Editing a nanobody against the molybdopterin synthase catalytic subunit

The starting design was a 113-residue nanobody (VHH) set against a bacterial molybdopterin synthase catalytic subunit. All structures and binding effects here came from a computer model, and none was measured. Residues are numbered sequentially along each chain, without an antibody numbering scheme.

Target sequence: MKVRLVRGPIDVAEMRARALSPNDGAVSVFEGAVRAEGDPDPIVALEYSAYEEMAIREMEKIREEALGRFAASDVLLVHRLGRLEVGEVSVAVVVAAPHRDAAFAACRFAIDELKAKAPIWKKEIRRGGGGAWVEPVEGA

Starting nanobody: QVQLQESGGGLVQAGGSLRLSCAASGNTSSIIVTGWYRQAPGKEREFVAAITSNGRTFYADSVKGRFTISRDNAKNTVYLQMNSLKPEDTAVYYCASNVGEYWGQGTQVTVSS

Co-folded model of the target and the binder:
């Protein structure tokens, strides 16, 4: 599948291997990772939830639009759901293309659109307890 | 800590309209998205529509163009305007917040042919 929601670790190396074809001269990869943030009450984990059928449909539309707008050969999108610890990869985008300009542009477009449009949310879990759901913002 | 109460269900003829309300109380500032689900007898609960705190909306294909979700932040209430109702829309409709973190008790919608 080119678009997936998973509850286990994302296999980015497998995504790169599936994306690249003999006519492609470039691969662009984006990985979003959970980072420790906050002082004195740092984030220790994120919990991702989604309207899953809707999230798959939005991600598929983003993939189709990226393929239609840019000279990319393939676009793969995978988002992880559930609890992720600091350092774990929550989202990966892999783009294969004949040339680097399309690979970069399609990859940037896909992740920006995913964060803006997909019905996927995160709850920040902090060391001091408590959790708060966060609305996605562009560029974040 | 969030309580959700649906209202507005009832019996309506095919082609008619109903408006459902989902009133939230308690820690309402924690709600980032509110959605409607429905469950017909013998079927799995299915997604209908959702609205985020910043106004983005999502609709199941089966209701797109017929149903409209909206919110009144001053009243902590989310509405589902249901137009052009069909017998297959008959179900118990549930309000839920934060992708199913909190659920209401449900309200029956029955569409007669």
């Amino acid at each position: 599948m080119k678009v997936r929601l998973v509850r286990g670790p994302i296999d980015v190396a497998e995504m790169r291997a599936r994306a690249l074809s003999p006519n492609d001269g470039a691969v662009s990869v984006f990985e979003g990772a959970v980072r420790a943030e906050g002082d004195p009450d740092p984030i220790v984990a994120l919990e991702y939830s989604a309207y899953e059928e809707m999230a798959i449909r939005e991600m598929e539309k983003i993939r189709e639009e990226a393929l239609g707008r840019f000279a990319a050969s393939d676009v793969l999108l995978v988002h992880r759901l559930g609890r992720l610890e600091v350092g774990e990869v929550s989202v990966a985008v892999v783009v294969a293309a004949p040339h680097r300009d399309a690979a970069f542009a399609a990859c940037r477009f896909a992740i920006d659109e995913l964060k803006a449009k997909a019905p996927i949310w995160k709850k920040e879990i902090r060391r001091g307890g408590g959790g708060a759901w966060v609305e996605p913002v562009e560029g974040a | 800590q969030v309580q959700l109460q649906e209202s507005g269900g009832g019996l309506v003829q095919a082609g008619g309209s109903l408006r459902l309300s989902c009133a939230a109380s308690g820690n309402t500032s924690s709600i980032i998205v509110t959605g409607w689900y429905r469950q017909a007898p013998g079927k799995e609960r299915e997604f209908v529509a959702a609205i985020t705190s910043n106004g983005r909306t999502f609709y199941a294909d089966s209701v797109k163009g017929r149903f409209t979700i909206s919110r009144d932040n001053a009243k902590n209430t989310v509405y589902l305007q249901m137009n052009s109702l069909k017998p297959e829309d008959t179900a118990v409709y549930y309000c839920a917040s934060n992708v199913g973190e909190y659920w209401g008790q449900g309200t029956q919608v029955t569409v007669s042919s």

The nanobody sat across strands, loops and helices of the target. Its V33, Y37, F47, A50 and V99 surrounded target Y51, while its I32, V33, F58 and V99 lay against target W121. Nanobody I32 and N98 covered target W133. Polar links ran from nanobody R56 to the target backbone, from nanobody D61 to target R57, and from nanobody E101 to target K123 and W133. All the edits below were in the nanobody.

1. The first mutant combined R56G in CDR2 with E101P in CDR3. R56 had hydrogen-bonded to the target backbone at A116 and K117, and E101 had made a salt bridge with target K123 and a hydrogen bond to target W133. The mutant scored far below the start, and the model could not place it reliably. Neither glycine nor proline can replace those side-chain bonds, and both can disturb a loop's shape, so either edit could have been responsible.

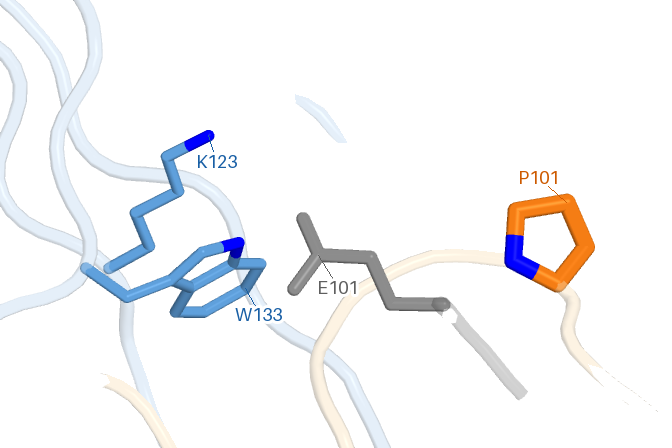
E101P beside target K123 and W133, with the old side chain gray, the new one orange and target residues blue. In every panel, a dashed line is a polar contact in that particular model; the text goes by what most predictions agree on, which may be fewer bonds.

2. Next came I32R in CDR1, with F58Y and Y59W in CDR2. I32 had rested on target W121, W133 and E135, F58 on target P119 and W121, and Y59 had only grazed target M54. The predicted effect was strongly negative, with no trustworthy complex to inspect. A long, charged arginine may have suited the tryptophan surface poorly, though the other edits could also have contributed.

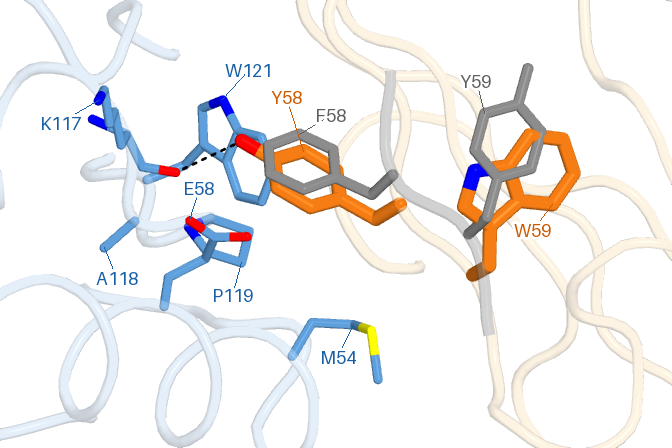
F58Y and Y59W with target M54, K117, P119 and W121.

3. T52K and N54H changed two CDR2 residues at the margin of the interface. T52 had brushed target W121 and E135, and N54 only E135. By the model, this mutant was much less likely to bind than the start, and its position was uncertain. Such faint original contacts did not explain the drop, though the larger side chains may have been hard to fit.

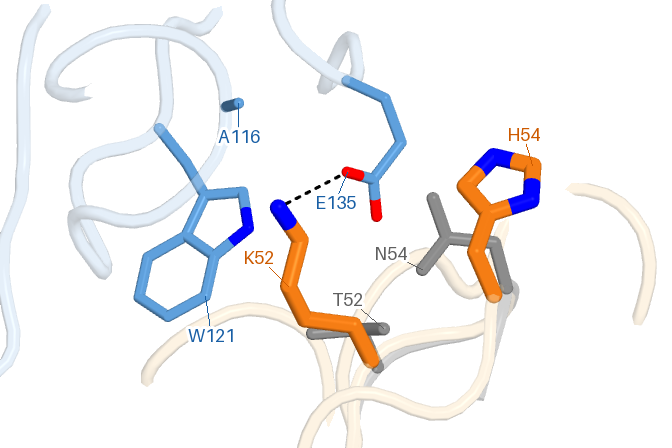
T52K and N54H near target A116, W121 and E135.

4. R56K and F58H altered the arginine that bonded to the target's A116 and K117 backbone and the ring lying on target P119 and W121. The pair was predicted to bind far worse than the start, and no dependable binding mode emerged. Lysine keeps the charge but lacks arginine's broad hydrogen-bonding group, while histidine is smaller and more polar than phenylalanine. Either difference might have mattered.

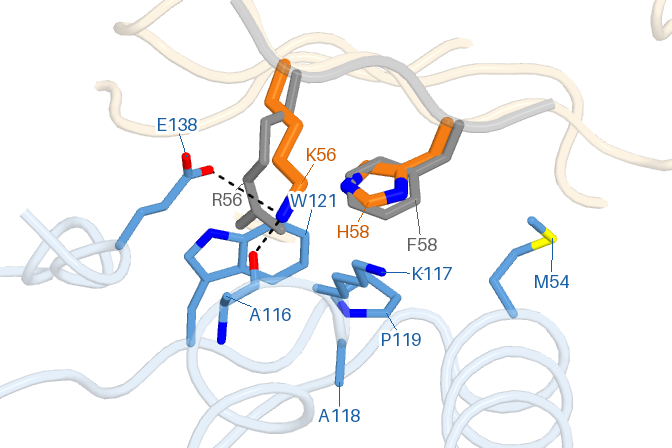
R56K and F58H with target A116, K117, P119 and W121.

5. F58Y returned, this time with N98E in CDR3. F58 had covered target P119 and W121, and N98 had leaned on target W133. This mutant scored below the start. Both new residues kept those contacts, and Y58 added a hydrogen bond to the target's K117 backbone. Nanobody I32 reached target V134, and nanobody R56 traded its bond to target A116 for a salt bridge with target E58. The contacts offered no clear cause, a reminder that extra bonds need not improve a prediction.

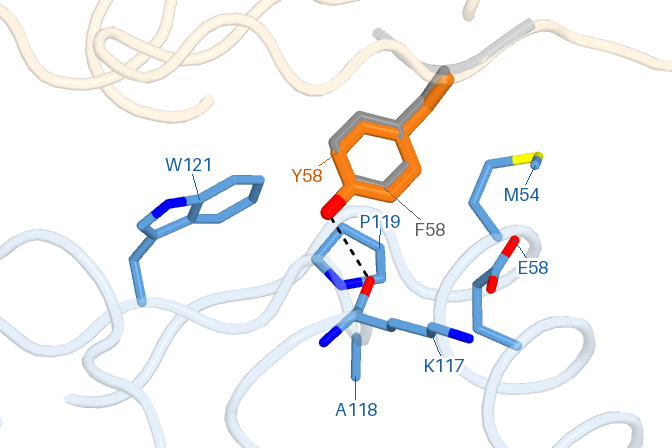
F58Y among target M54, E58, K117, P119 and W121.

6. N54R and F58W enlarged two CDR2 side chains. N54 had skimmed target E135, while F58 had sat on target P119 and W121. The predicted effect was positive, making this the best design so far. W58 kept the old contacts and extended to target M54, and nanobody R54 lightly touched target E135, P136 and V137. The broader ring probably covered the nonpolar patch more fully, and arginine may have suited the nearby glutamate, but their contributions could not be separated.

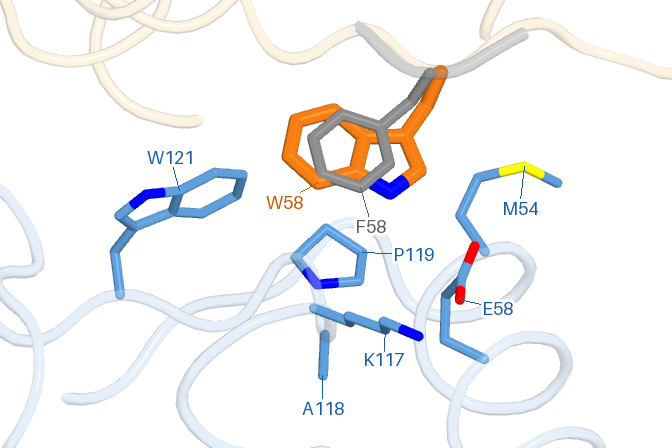
F58W among target M54, E58, K117, P119 and W121.

7. With R54 and W58 carried forward, S30D in CDR1 was paired with T52I. S30 had made no lasting contact, and T52 had just reached target W121. The model predicted worse binding than for the best design so far. I52 pressed more fully against that tryptophan, and D30 grazed target W133. Added contact thus brought no net benefit, perhaps because isoleucine crowded the loop or aspartate was unwelcome near an aromatic surface.

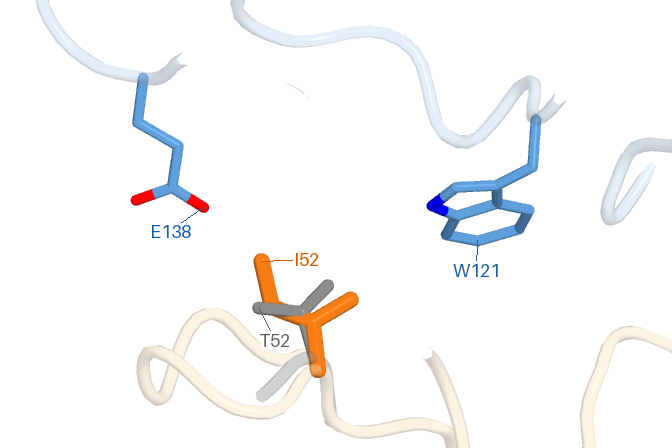
T52I beside target W121 and E138.

8. I32A and R54H shortened two side chains. I32 had spanned target W121, W133 and E135, and R54 had lain loosely along target E135 to V137. The mutant scored far below the best design so far and had no convincing placement. Alanine probably left the tryptophans poorly covered, while histidine would have given up most of the positive charge near target E135.

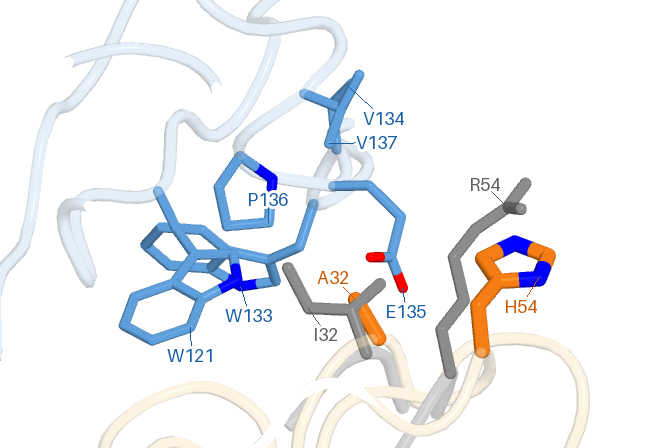
I32A and R54H with target W121, W133, E135, P136 and V137.

9. I32A was then combined with S53N in CDR2. Besides I32's hold on the target tryptophans and E135, this involved a hydrogen bond from S53 to that same glutamate. Predicted binding was far worse than for the best design so far, and the model settled on no reliable arrangement. Sharing I32A with the previous mutant made that edit a natural suspect, although it was never tested alone.

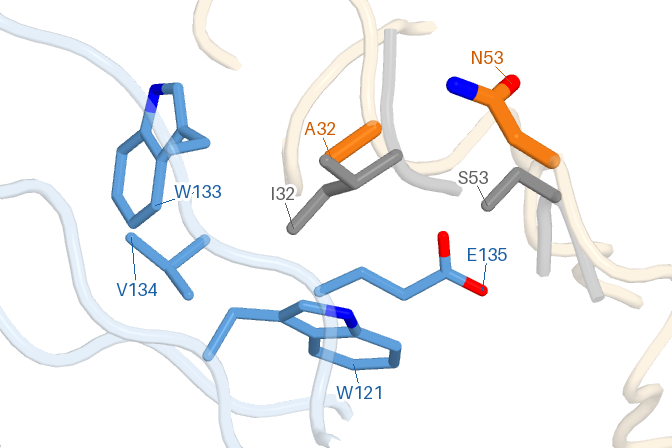
I32A and S53N with target W121, W133, V134 and E135.

10. S53R and Y59D introduced opposite charges into CDR2. S53 had hydrogen-bonded to target E135, and Y59 had lightly touched target M54 and R57. The model rated this mutant more likely to bind than the best design so far, and both edits were kept. R53 lay against target E135 and formed a salt bridge with it, while the backbone of D59 hydrogen-bonded to target R57. Each new charge sat near an opposite one, which plausibly helped, although D59 made no salt bridge.

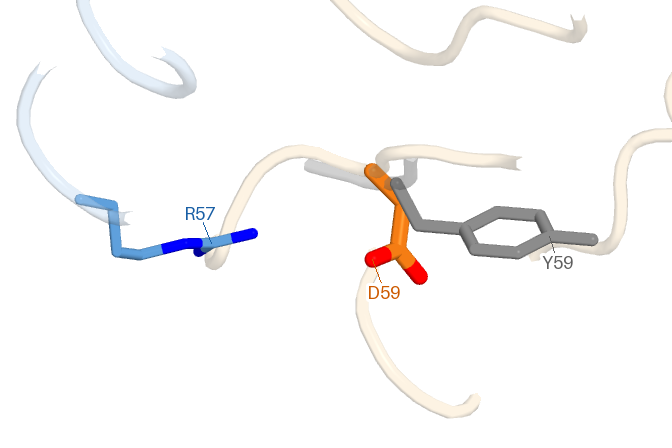
Y59D beside target R57.

11. The next mutant carried R56D and N98I. By then, R56 formed a salt bridge with target E58, lay along target K117 and bonded to its backbone, while N98 still rested on target W133. Against the best design so far, the predicted effect was strongly negative, and the complex was too uncertain to read. Aspartate would have put a short, negative side chain where a long, positive one had met a glutamate. That was a likely cause, with the role of N98I unresolved.

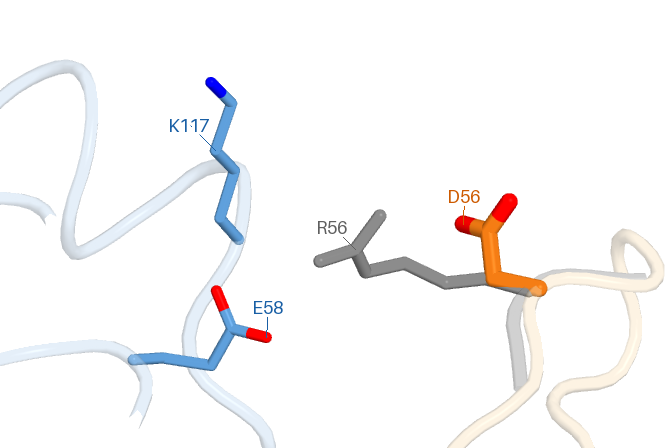
R56D, laid onto the earlier design's pose, with target E58 and K117.

12. V33I in CDR1 came with R56Y and N98D. V33 had touched target Y51 and W121, R56 had engaged target E58 and K117, and N98 had contacted target W133. This combination scored far below the best design so far, without a credible docked structure. Tyrosine could not have kept the salt bridge. Every mutant that replaced R56 had fared badly, suggesting a need for arginine, though each carried other edits too.

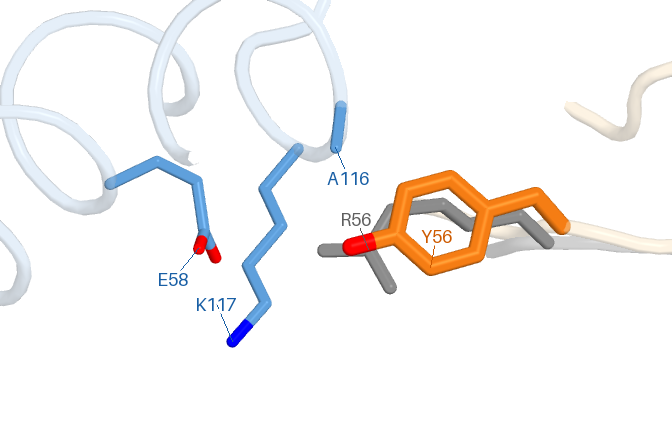
R56Y with target E58, A116 and K117.

13. I32L and G35F in CDR1 were joined by D59S. I32 had lain on target W121, W133 and E135, G35 had only just met target Y51, and D59 had bonded through its backbone to target R57. The mutant was predicted to bind much worse than the best design so far, and its placement remained unresolved. A phenyl ring in glycine's place may have crowded target Y51. Leucine's different branching or the lost negative charge could also have hurt.

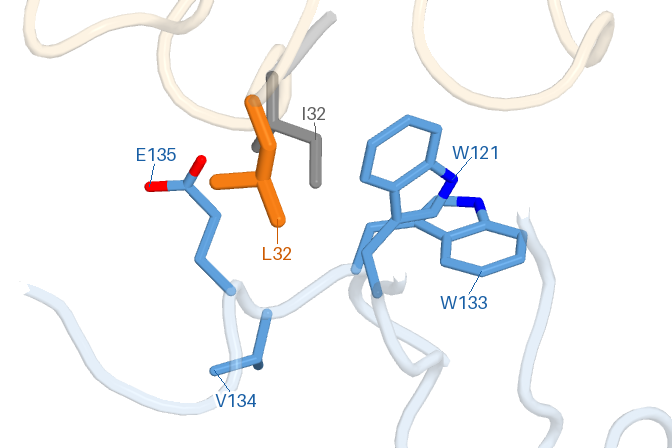
I32L with target W121, W133, V134 and E135.

14. G35A, T52S and V99L each added or removed a single carbon. G35 had been in faint contact with target Y51, T52 with target W121, and V99 in CDR3 had nestled against target S49, A50, Y51 and W121. The mutant scored above the best design so far and replaced it. A35 now sat against target Y51, L99 additionally reached target W133, and S52 still only brushed target W121. Nanobody W58 gained a hydrogen bond to the target's K117 backbone, while nanobody Y37 lost contact with target Y51. Modest nonpolar additions probably filled gaps around the rings, but no edit was isolated.

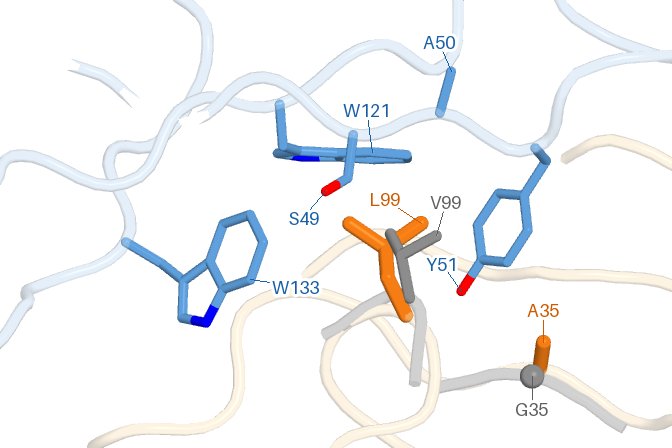
V99L and G35A with target S49, A50, Y51, W121 and W133.

15. W58L was paired with the reversion L99V. W58 had contacted target M54, E58, P119, W121 and the K117 backbone, and L99 had stretched from target S49, A50 and Y51 to W121 and W133. By the model, binding was far less likely than for the best design so far. L58 retained only target P119, and V99 lost target W133. Nanobody Y37 regained target Y51, but nanobody R53 and D59 lost their links to target E135 and R57. Since earlier designs had tolerated V99, losing the large ring was probably the greater cost.

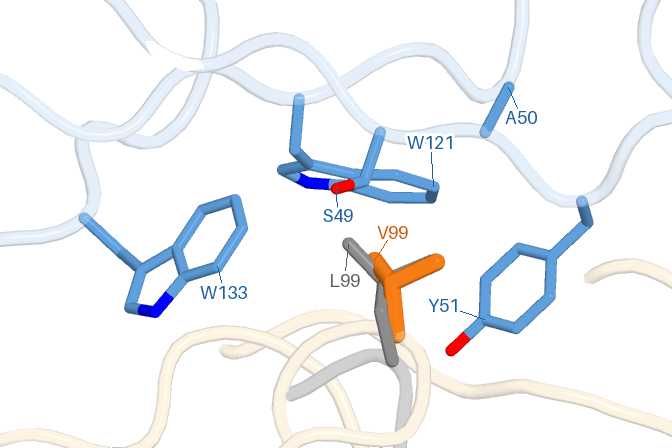
L99V with target S49, A50, Y51, W121 and W133.

The best design overall was mutant 14, carrying G35A, T52S, S53R, N54R, F58W, Y59D and V99L. It was predicted to bind far better than the start, with a confidently modelled interface in which nanobody R54 also formed a salt bridge with target E135.

Final nanobody: QVQLQESGGGLVQAGGSLRLSCAASGNTSSIIVTAWYRQAPGKEREFVAAISRRGRTWDADSVKGRFTISRDNAKNTVYLQMNSLKPEDTAVYYCASNLGEYWGQGTQVTVSS

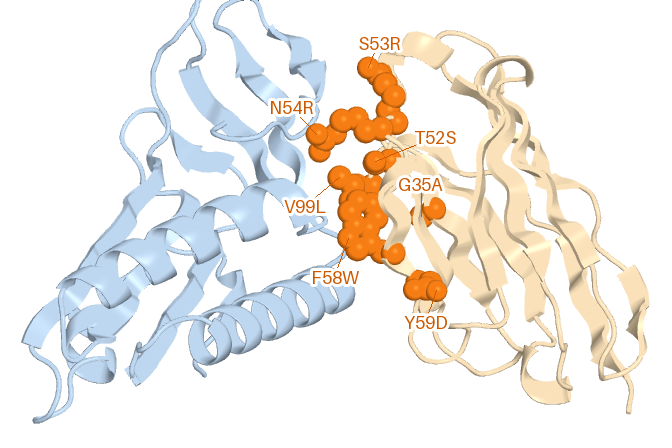
The whole final complex, with the target pale blue, the nanobody pale orange and side chains that differ from the start as orange spheres.

For this target, the predictions favored closely fitted nonpolar side chains over Y51, W121 and W133, supplied by nanobody I32, V33, A35, F47, A50 and L99. They also favored a large aromatic, tryptophan, at nanobody position 58, spanning target M54, P119 and W121. Around that core they favored complementary charges: nanobody R53 and R54 by target E135, nanobody R56 by target E58 and the K117 backbone, nanobody D59 and D61 by target R57, and nanobody E101 by target K123. The changes to avoid were replacing the nanobody's R56, I32 or N98, shrinking its ring at 58, and adding bulk at 52 or a large ring at 35. Because edits always came in groups, these preferences remained inferences about individual positions.